Gripping this target means satisfying two kinds of chemistry at once. The site is a patch of helix and loop where greasy side chains sit among acidic, basic and polar ones. A binder has to cover the greasy part without stranding a charge there, and still answer the charged groups around it.

The target is a winged helix-turn-helix transcriptional regulator from an Armatimonadota bacterium, a member of a family best known for binding DNA. The binder is a nanobody, a single antibody domain that makes most of its contacts through three loops, CDR1, CDR2 and CDR3. Everything here is computed, not measured: models generated the interfaces, and the binding effects are predictions scored from them.

Target sequence: MNCTDATAYMGQLADLFARAVSETLTTEVLRGVGVEGMTPSLLAALECLHRRGVGGVGDLARDLGVTYAAASQFAARLEQKGLLVRQHDARDRRRAALRLSTRGAQVVDQVARLRADRLQAILARMPEEQRQALLDALEAFLFHAFEDAAAIERLCGRCRIPHSPQCVVNQMALARTGRGVKRPCCTPRSDAPEGGGTVPNA

Starting nanobody: QVQLQESGGGLVQPGGSLRLSCAASGSIAGYAYLGWYRQAPGKQREPVAISVRGGSTSYAEPVKGRFTISRDNAQNKVYLQMNSLKPEDTAVYYCWLLFPGETELSWGQGTQVTVSS

Here is the predicted structure of the unmutated complex.
Amino acid sequence: MNCTDATAYMGQLADLFARAVSETLTTEVLRGVGVEGMTPSLLAALECLHRRGVGGVGDLARDLGVTYAAASQFAARLEQKGLLVRQHDARDRRRAALRLSTRGAQVVDQVARLRADRLQAILARMPEEQRQALLDALEAFLFHAFEDAAAIERLCGRCRIPHSPQCVVNQMALARTGRGVKRPCCTPRSDAPEGGGTVPNA
Amino acid sequence: QVQLQESGGGLVQPGGSLRLSCAASGSIAGYAYLGWYRQAPGKQREPVAISVRGGSTSYAEPVKGRFTISRDNAQNKVYLQMNSLKPEDTAVYYCWLLFPGETELSWGQGTQVTVSS
Repeated sequence: MNCTDATAYMGQLADLFARAVSETLTTEVLRGVGVEGMTPSLLAALECLHRRGVGGVGDLARDLGVTYAAASQFAARLEQKGLLVRQHDARDRRRAALRLSTRGAQVVDQVARLRADRLQAILARMPEEQRQALLDALEAFLFHAFEDAAAIERLCGRCRIPHSPQCVVNQMALARTGRGVKRPCCTPRSDAPEGGGTVPNA
Repeated sequence: QVQLQESGGGLVQPGGSLRLSCAASGSIAGYAYLGWYRQAPGKQREPVAISVRGGSTSYAEPVKGRFTISRDNAQNKVYLQMNSLKPEDTAVYYCWLLFPGETELSWGQGTQVTVSS
């Protein structure tokens, strides 16, 4: 019974931690970026496309875990805001390649900077020893929560971590299996269009 | 670039023990992941143990309860204590480290462990 009480308390802390991350590092950041009508769902769609580089509505739906219709509406709203552009497939007008506009990429970069700044402000109020303990605890928790390659691949498909050589999900995959994730959420698709495509300026 | 050098391998009878050591030429404290792999004759290299910064560990099923990984950040060393050794544990054992930004593990030269009937 006493172990159950400690576990219940830890569960409450975990729920509050997840909420604090969402409220402080996403909702508040969206207010700061100043894009009218930007929601967490639209930001997630924009970030997903940023990681992918170029993709269709079906790819977006799969990555976000939503219906094709919902993903299509996210894409339309982002296009209306000037944050993504479409290229139509001449053989099927209903299929379109989606990519971020220059402004869309700038919004993703600004969000990343605001999240980093807000996180650092919280961490700066913690003594150095507590910051290190938090880092260690988060690494340990995630390492044990995602024990196999399949779990890591599913996490990679849904993560918001910006592309970088130090991608946390890829590091976990390398440590667990000796190989990186199969479908890199942090690198462009190998079959993405090159060169000639032009992102319209606003 | 950090260099890795394993030692402590050798010939041992079934049921015996060995302690492998991996000396790093630089600090290991800043790396989240390091560990041991092994390669048996005619087989692919396979994971054995992982050390996560802060003390968490993970073990391959065949070695759970018999092997213990540890790290000494002050001495820049990684250890693998191997108890209750079996002939199936015969392999070259490799220490590894994951450098930030790398897409592949960095390996030591390996040390031979032979568990002979």

Numbering runs straight along each chain, so it won't match standard antibody schemes.

In the starting model, the binder's Y33, I50, V52 and S58 rest against the target's F143, with Y33 also reaching Q171, M172 and A175. The binder's R53 forms a salt bridge with the target's E139, and its S56 hydrogen-bonds to H144. From CDR3, W96 covers A175 and L98 lies over Q171 and L174. This is the first working design, and each mutant below is compared with the working design of its moment.

### Y33V + G101T + T103S

Predicted affinity after Y33V + G101T + T103S, one mutation in CDR1 and two in CDR3, stands far below that of the working design. Before the change, Y33 spans the target's F143, Q171, M172 and A175, while G101 sits near Q166 and Q171 and T103 near L174. The mutant has no interface model reliable enough to read, so its new contacts are unknown. A likely factor is that valine is smaller than tyrosine and has no aromatic ring to cover that broad surface, but the three mutations can't be separated. The working design is unchanged.

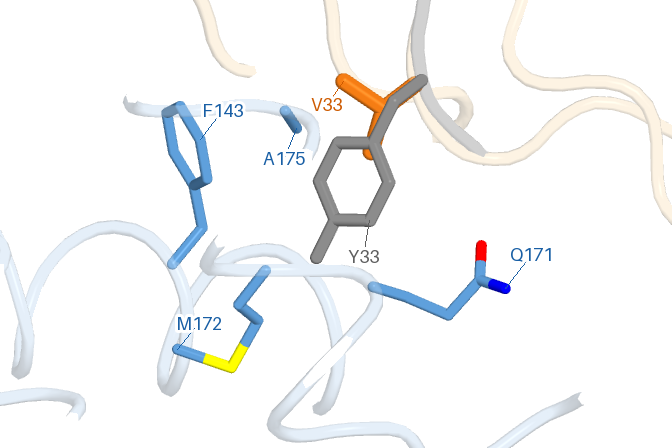
Y33V, with the old side chain in gray, the new one in orange and the target's F143, Q171, M172 and A175 in blue, the variant being laid onto the earlier design's pose. Only one of the repeated predictions is pictured each time, with dashes for its possible hydrogen bonds; some don't hold up in repeat predictions, and the text doesn't count them.

### A32R

A32R, in CDR1, is expected to raise the binder's affinity for the target. Alanine at 32 only grazes the target's E139. Arginine lies against E139, forms a salt bridge with it and hydrogen-bonds to Q171. The plausible reason is simple: a long, positively charged side chain suits an acidic neighbor. As the only mutation here, A32R owns the predicted gain, and it is carried forward.

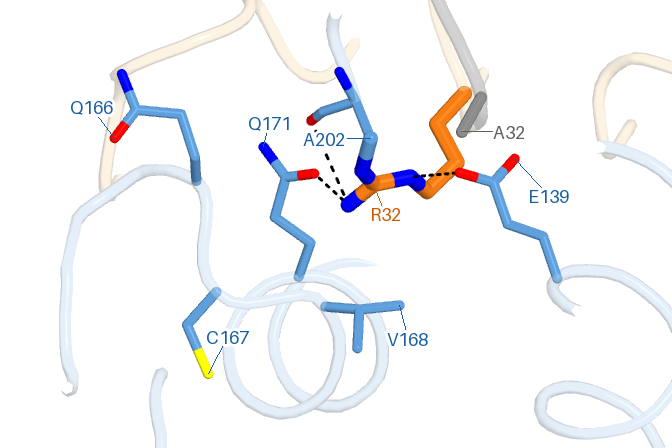
A32R, shown with the target's E139, Q166, C167, V168, Q171 and A202.

### R32K + T57D

In this binder, R32K + T57D, in CDR1 and CDR2, reduces predicted binding. Lysine at 32 keeps the salt bridge with the target's E139 but loses the hydrogen bond to Q171. D57 stays on the fringe of H144, just as T57 did. Elsewhere, the binder's R53 loses its own salt bridge with E139, and Y33 no longer reaches M172. Lysine matches arginine's charge but has fewer groups for hydrogen bonding, which may account for part of the drop; T57D could also contribute. R32 and T57 stay.

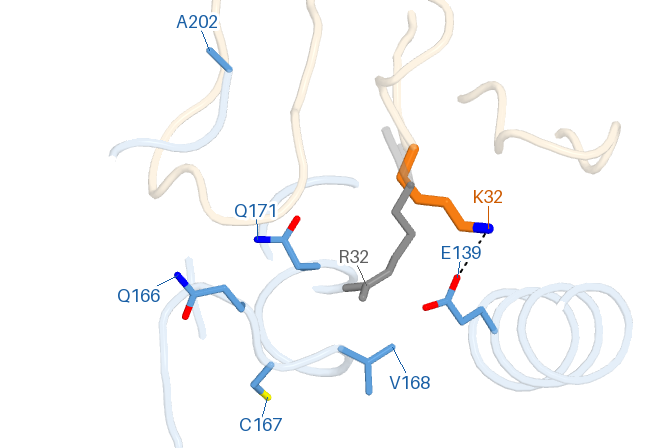
R32K, shown with the target's E139, Q166, C167, V168, Q171 and A202.

### R53S + S56N + E102W

Against the working design, R53S + S56N + E102W, two mutations in CDR2 and one in CDR3, is predicted to leave a far poorer binder. R53 starts out in a salt bridge with the target's E139, S56 touches and hydrogen-bonds to H144, and E102 sits near P165, Q171 and L174. No dependable model of the mutant's interface exists to show what replaces these. Serine can't supply the positive charge that E139 was paired with, a probable cost, though the blame may be shared among all three. None is kept.

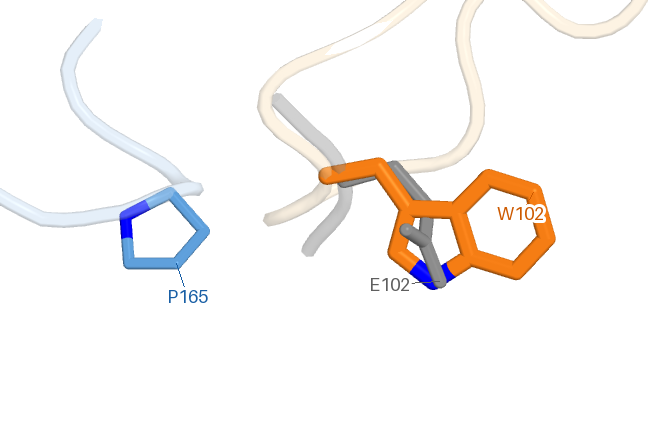
E102W, shown with the target's P165, the variant being laid onto the earlier design's pose.

### G101D

Predicted binding of the target after G101D, in CDR3, remains comparable. Glycine at 101 lies close to the target's P165, Q166 and Q171 without a firm contact. Aspartate stays near Q166 only, and just as loosely. With no strong interaction made or broken, a flat result is unsurprising. The working design keeps G101.

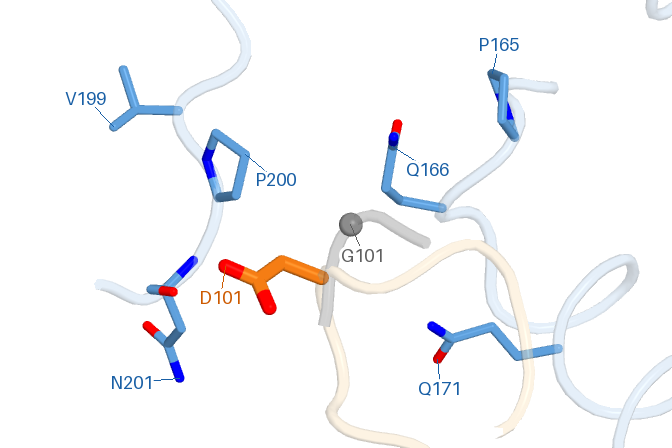
G101D, shown with the target's P165, Q166, Q171, V199, P200 and N201.

### G54E + T57I + E104D

Per the model, G54E + T57I + E104D, two mutations in CDR2 and one in CDR3, probably impairs recognition of the target. G54 had been near the target's D136, and E104 near L174; neither replacement holds a steady contact. I57 stays at the edge of H144, as T57 did. The binder's S56 stops resting against H144, while Y37 gains a hydrogen bond to the backbone of A175. Glutamate near D136 would set negative against negative, a possible penalty, but the trio hides each mutation's share. All three are dropped.

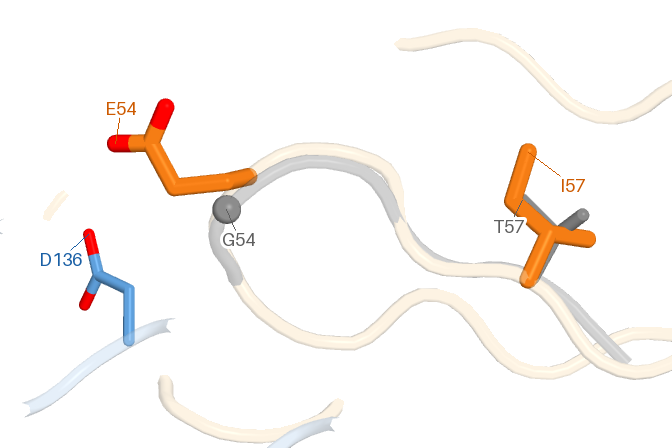
T57I and G54E, shown with the target's D136.

### I50D + L98S

Predicted affinity after I50D + L98S, in CDR2 and CDR3, stands far below that of the working design. I50 rests against the target's F143 and R176, and L98 against Q171 and L174. The mutant's own interface can't be modelled with confidence. Both mutations swap a greasy side chain for a polar or charged one, which probably suits neighbors such as F143 and L174 poorly. Which does more harm is unknown. I50 and L98 remain.

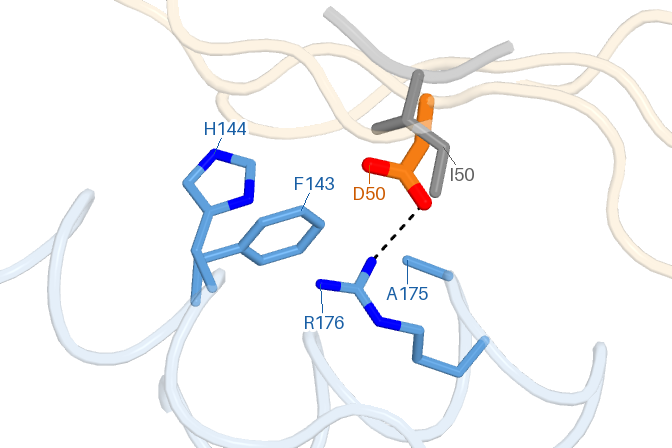
I50D, shown with the target's F143, H144, A175 and R176.

### L34V

L34V, in CDR1, is expected to leave affinity for the target intact. Neither leucine nor valine at 34 has a steady contact with the target. The two are also alike, both greasy and differing modestly in size, so little change is a reasonable result. L34 stays in the working design.

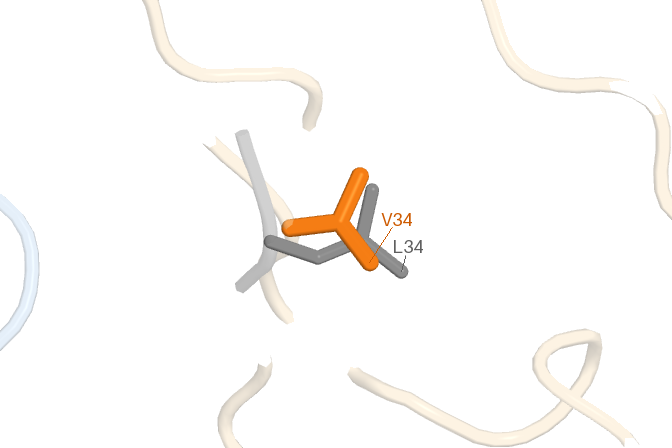
L34V, with no target residue close enough to be drawn.

### V52Y + S56P

In this binder, V52Y + S56P, both in CDR2, sharply reduces predicted binding. V52 had covered the target's F143; Y52 turns to E139 instead, touching it and hydrogen-bonding to it. P56 still lies against H144 and adds F143, but the hydrogen bond S56 made to H144 is gone, as proline's side chain has no group to form one. That loss alone seems too small for so large a drop, and the contacts don't settle the rest. V52 and S56 are retained.

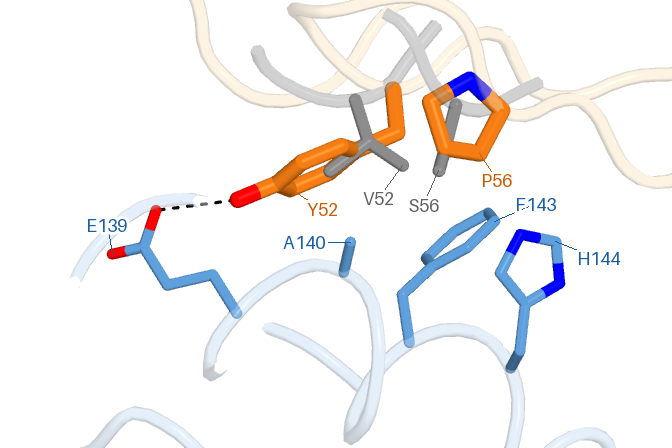
S56P and V52Y, shown with the target's E139, A140, F143 and H144.

### Y33Q + I50Y + L105S

Against the working design, Y33Q + I50Y + L105S, one mutation in each CDR, is predicted to leave a far poorer binder. Together the original residues cover much of the greasy site: Y33 meets the target's F143, Q171, M172 and A175, I50 meets F143 and R176, and L105 meets L174. The mutant gives no trustworthy interface to compare. Y33Q and L105S both put polar side chains where greasy contact had been, a likely weakness, though I50Y may matter as much. The working design stands.

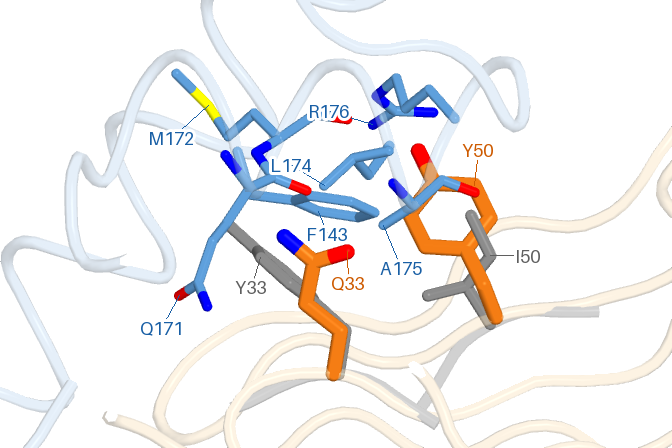
Y33Q and I50Y, shown with the target's F143, Q171, M172, L174, A175 and R176, the variant being laid onto the earlier design's pose.

### V52A + F99G

Predicted binding of the target after V52A + F99G, in CDR2 and CDR3, improves. A52 gives up V52's contact with the target's F143. F99 had only skimmed Q171, whereas G99 hydrogen-bonds to it through its own backbone. The binder's Y37 also gains a hydrogen bond to the backbone of A175 and contacts with T177 and G178, while R32 no longer lies against E139. Trimming two side chains may let the surfaces settle closer, but the pair can't be split. Both mutations are carried forward.

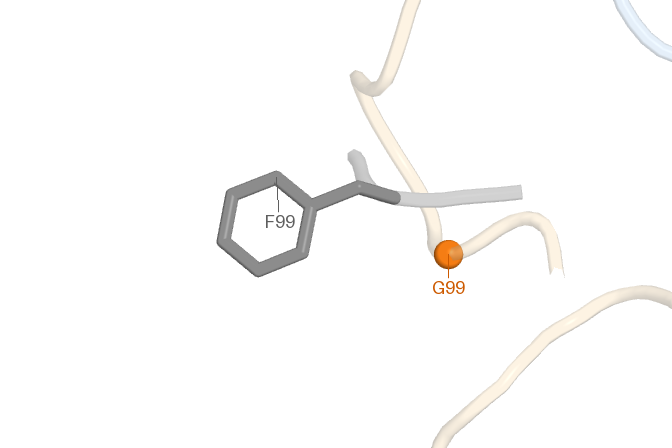
F99G, with no target residue close enough to be drawn.

### A29V + W96F + T103V

Per the model, A29V + W96F + T103V, one mutation in CDR1 and two in CDR3, probably leaves recognition of the target intact. Position 29 has no steady contact before or after. F96 touches the target's A175 more lightly than W96 did, and V103 keeps P165 but lets go of Q166. The binder's R32 gains contact with Q171, which may offset these small losses. None of the three is adopted.

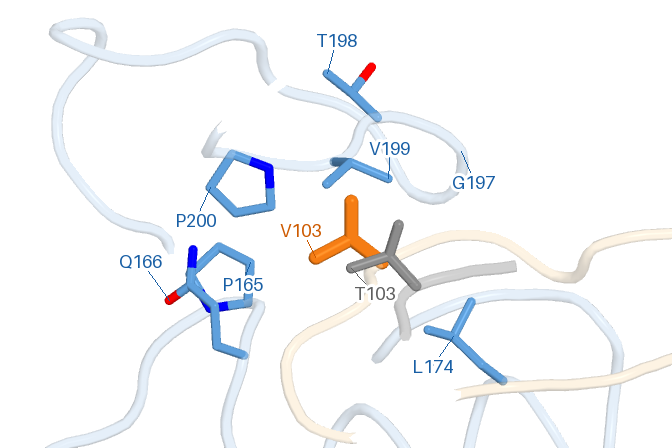
T103V, shown with the target's P165, Q166, L174, G197, T198, V199 and P200.

### W96F + T103V

Predicted affinity after W96F + T103V, both in CDR3, stands level with that of the working design. This time F96 rests against the target's A175 just as W96 did, and V103 holds both P165 and Q166 like T103. Phenylalanine is still aromatic and valine is close to threonine in size, so the preserved contacts make sense. W96 and T103 stay for now.

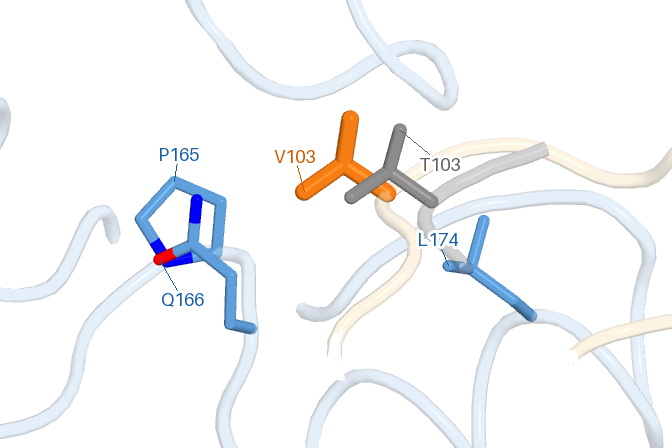
T103V, shown with the target's P165, Q166 and L174.

### I50L + E102W + T103Y

I50L + E102W + T103Y, one mutation in CDR2 and two in CDR3, is expected to lower affinity for the target by a large margin. L50 keeps I50's contacts with the target's F143, A175 and R176. W102 loses the backbone hydrogen bond E102 made to Q171, and Y103 trades Q166 for P193 while keeping P165. R32 also leaves V168, and P47 leaves R176, despite new contacts from A52 to F143 and L98 to A175. Two bulky aromatics side by side probably crowd this stretch, though the trio isn't separated. The working design is unchanged.

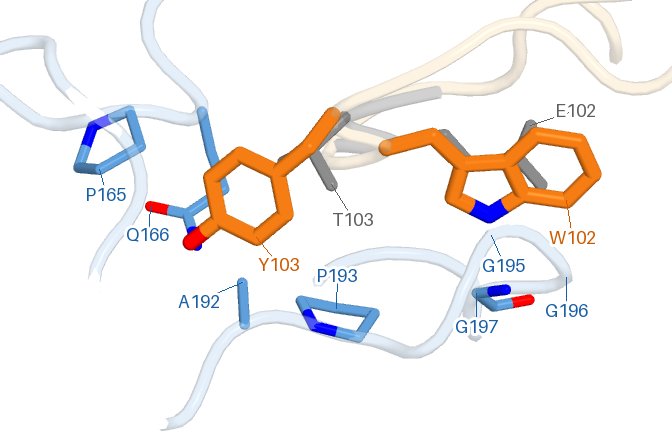
E102W and T103Y, shown with the target's P165, Q166, A192, P193, G195, G196 and G197, the old binder being laid onto the new pose.

### W96F + G101D + E102P

In this binder, W96F + G101D + E102P, all in CDR3, boosts predicted binding. F96 keeps the contact with the target's A175, and D101 now hydrogen-bonds to Q166. P102 loses E102's backbone hydrogen bond to Q171, and G99 loses its own, but the backbone of P100 supplies one. R32 gains a hydrogen bond to the backbone of Q166 and L98 reaches A175, while Y37 gives up T177. The polar match between D101 and Q166 may help, yet the gain belongs to the set. All three are carried forward.

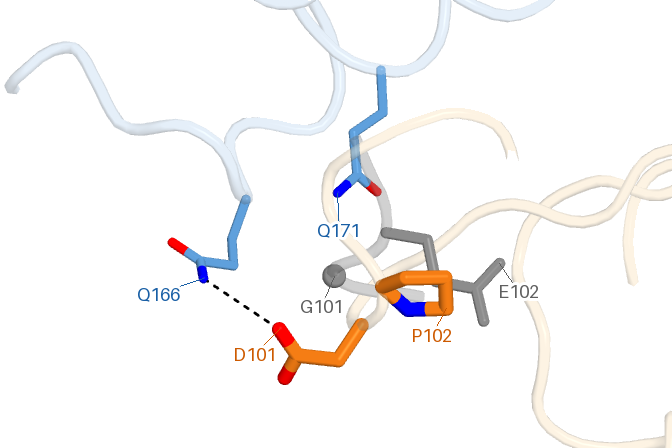
E102P and G101D, shown with the target's Q166 and Q171.

### The final design

The best design overall carries A32R, V52A, W96F, F99G, G101D and E102P. It is predicted to bind far better than the starting nanobody, with moderate confidence in its modelled interface.

Final nanobody: QVQLQESGGGLVQPGGSLRLSCAASGSIAGYRYLGWYRQAPGKQREPVAISARGGSTSYAEPVKGRFTISRDNAQNKVYLQMNSLKPEDTAVYYCFLLGPDPTELSWGQGTQVTVSS

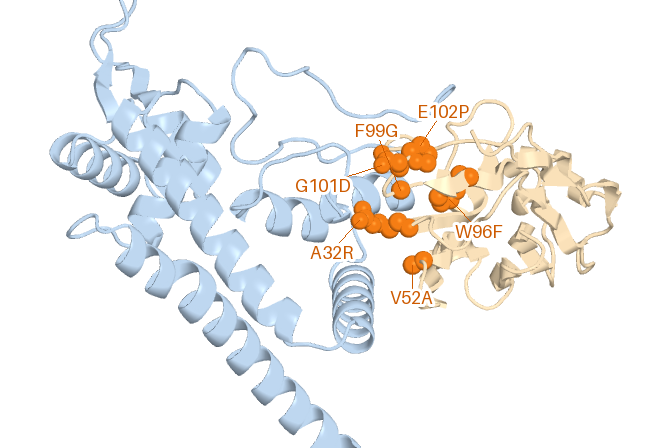
The whole final complex, with the target in pale blue, the binder in pale orange and the side chains that differ from the start as orange spheres.

### What this target wants from a binder

The predictions favor a greasy core edged with well-placed polar and charged groups. At the core, Y33 and I50 face the target's F143 and A175, with L98 and L105 over L174. Polar replacements at these positions appear only in far weaker mutants, always in company, so the warning is strong but shared. Even I50L, which keeps its contacts, was never cleared on its own.

Toward the target's E139, positive charge is favored. Arginine at 32 has the clearest support, because A32R was tested alone; lysine there came out weaker alongside T57D. R53 adds a second salt bridge, and S56 offers H144 a hydrogen bond, so both look worth keeping.

Position 52 seems to favor a small side chain: alanine came with a gain, tyrosine with a large loss, each beside another mutation. Position 96 accepts phenylalanine or tryptophan against A175. At 101, aspartate was neutral alone and part of a later gain. At 103, threonine and valine look interchangeable. At 102, proline belongs to the best set, while tryptophan appeared twice in far weaker mutants and is best avoided.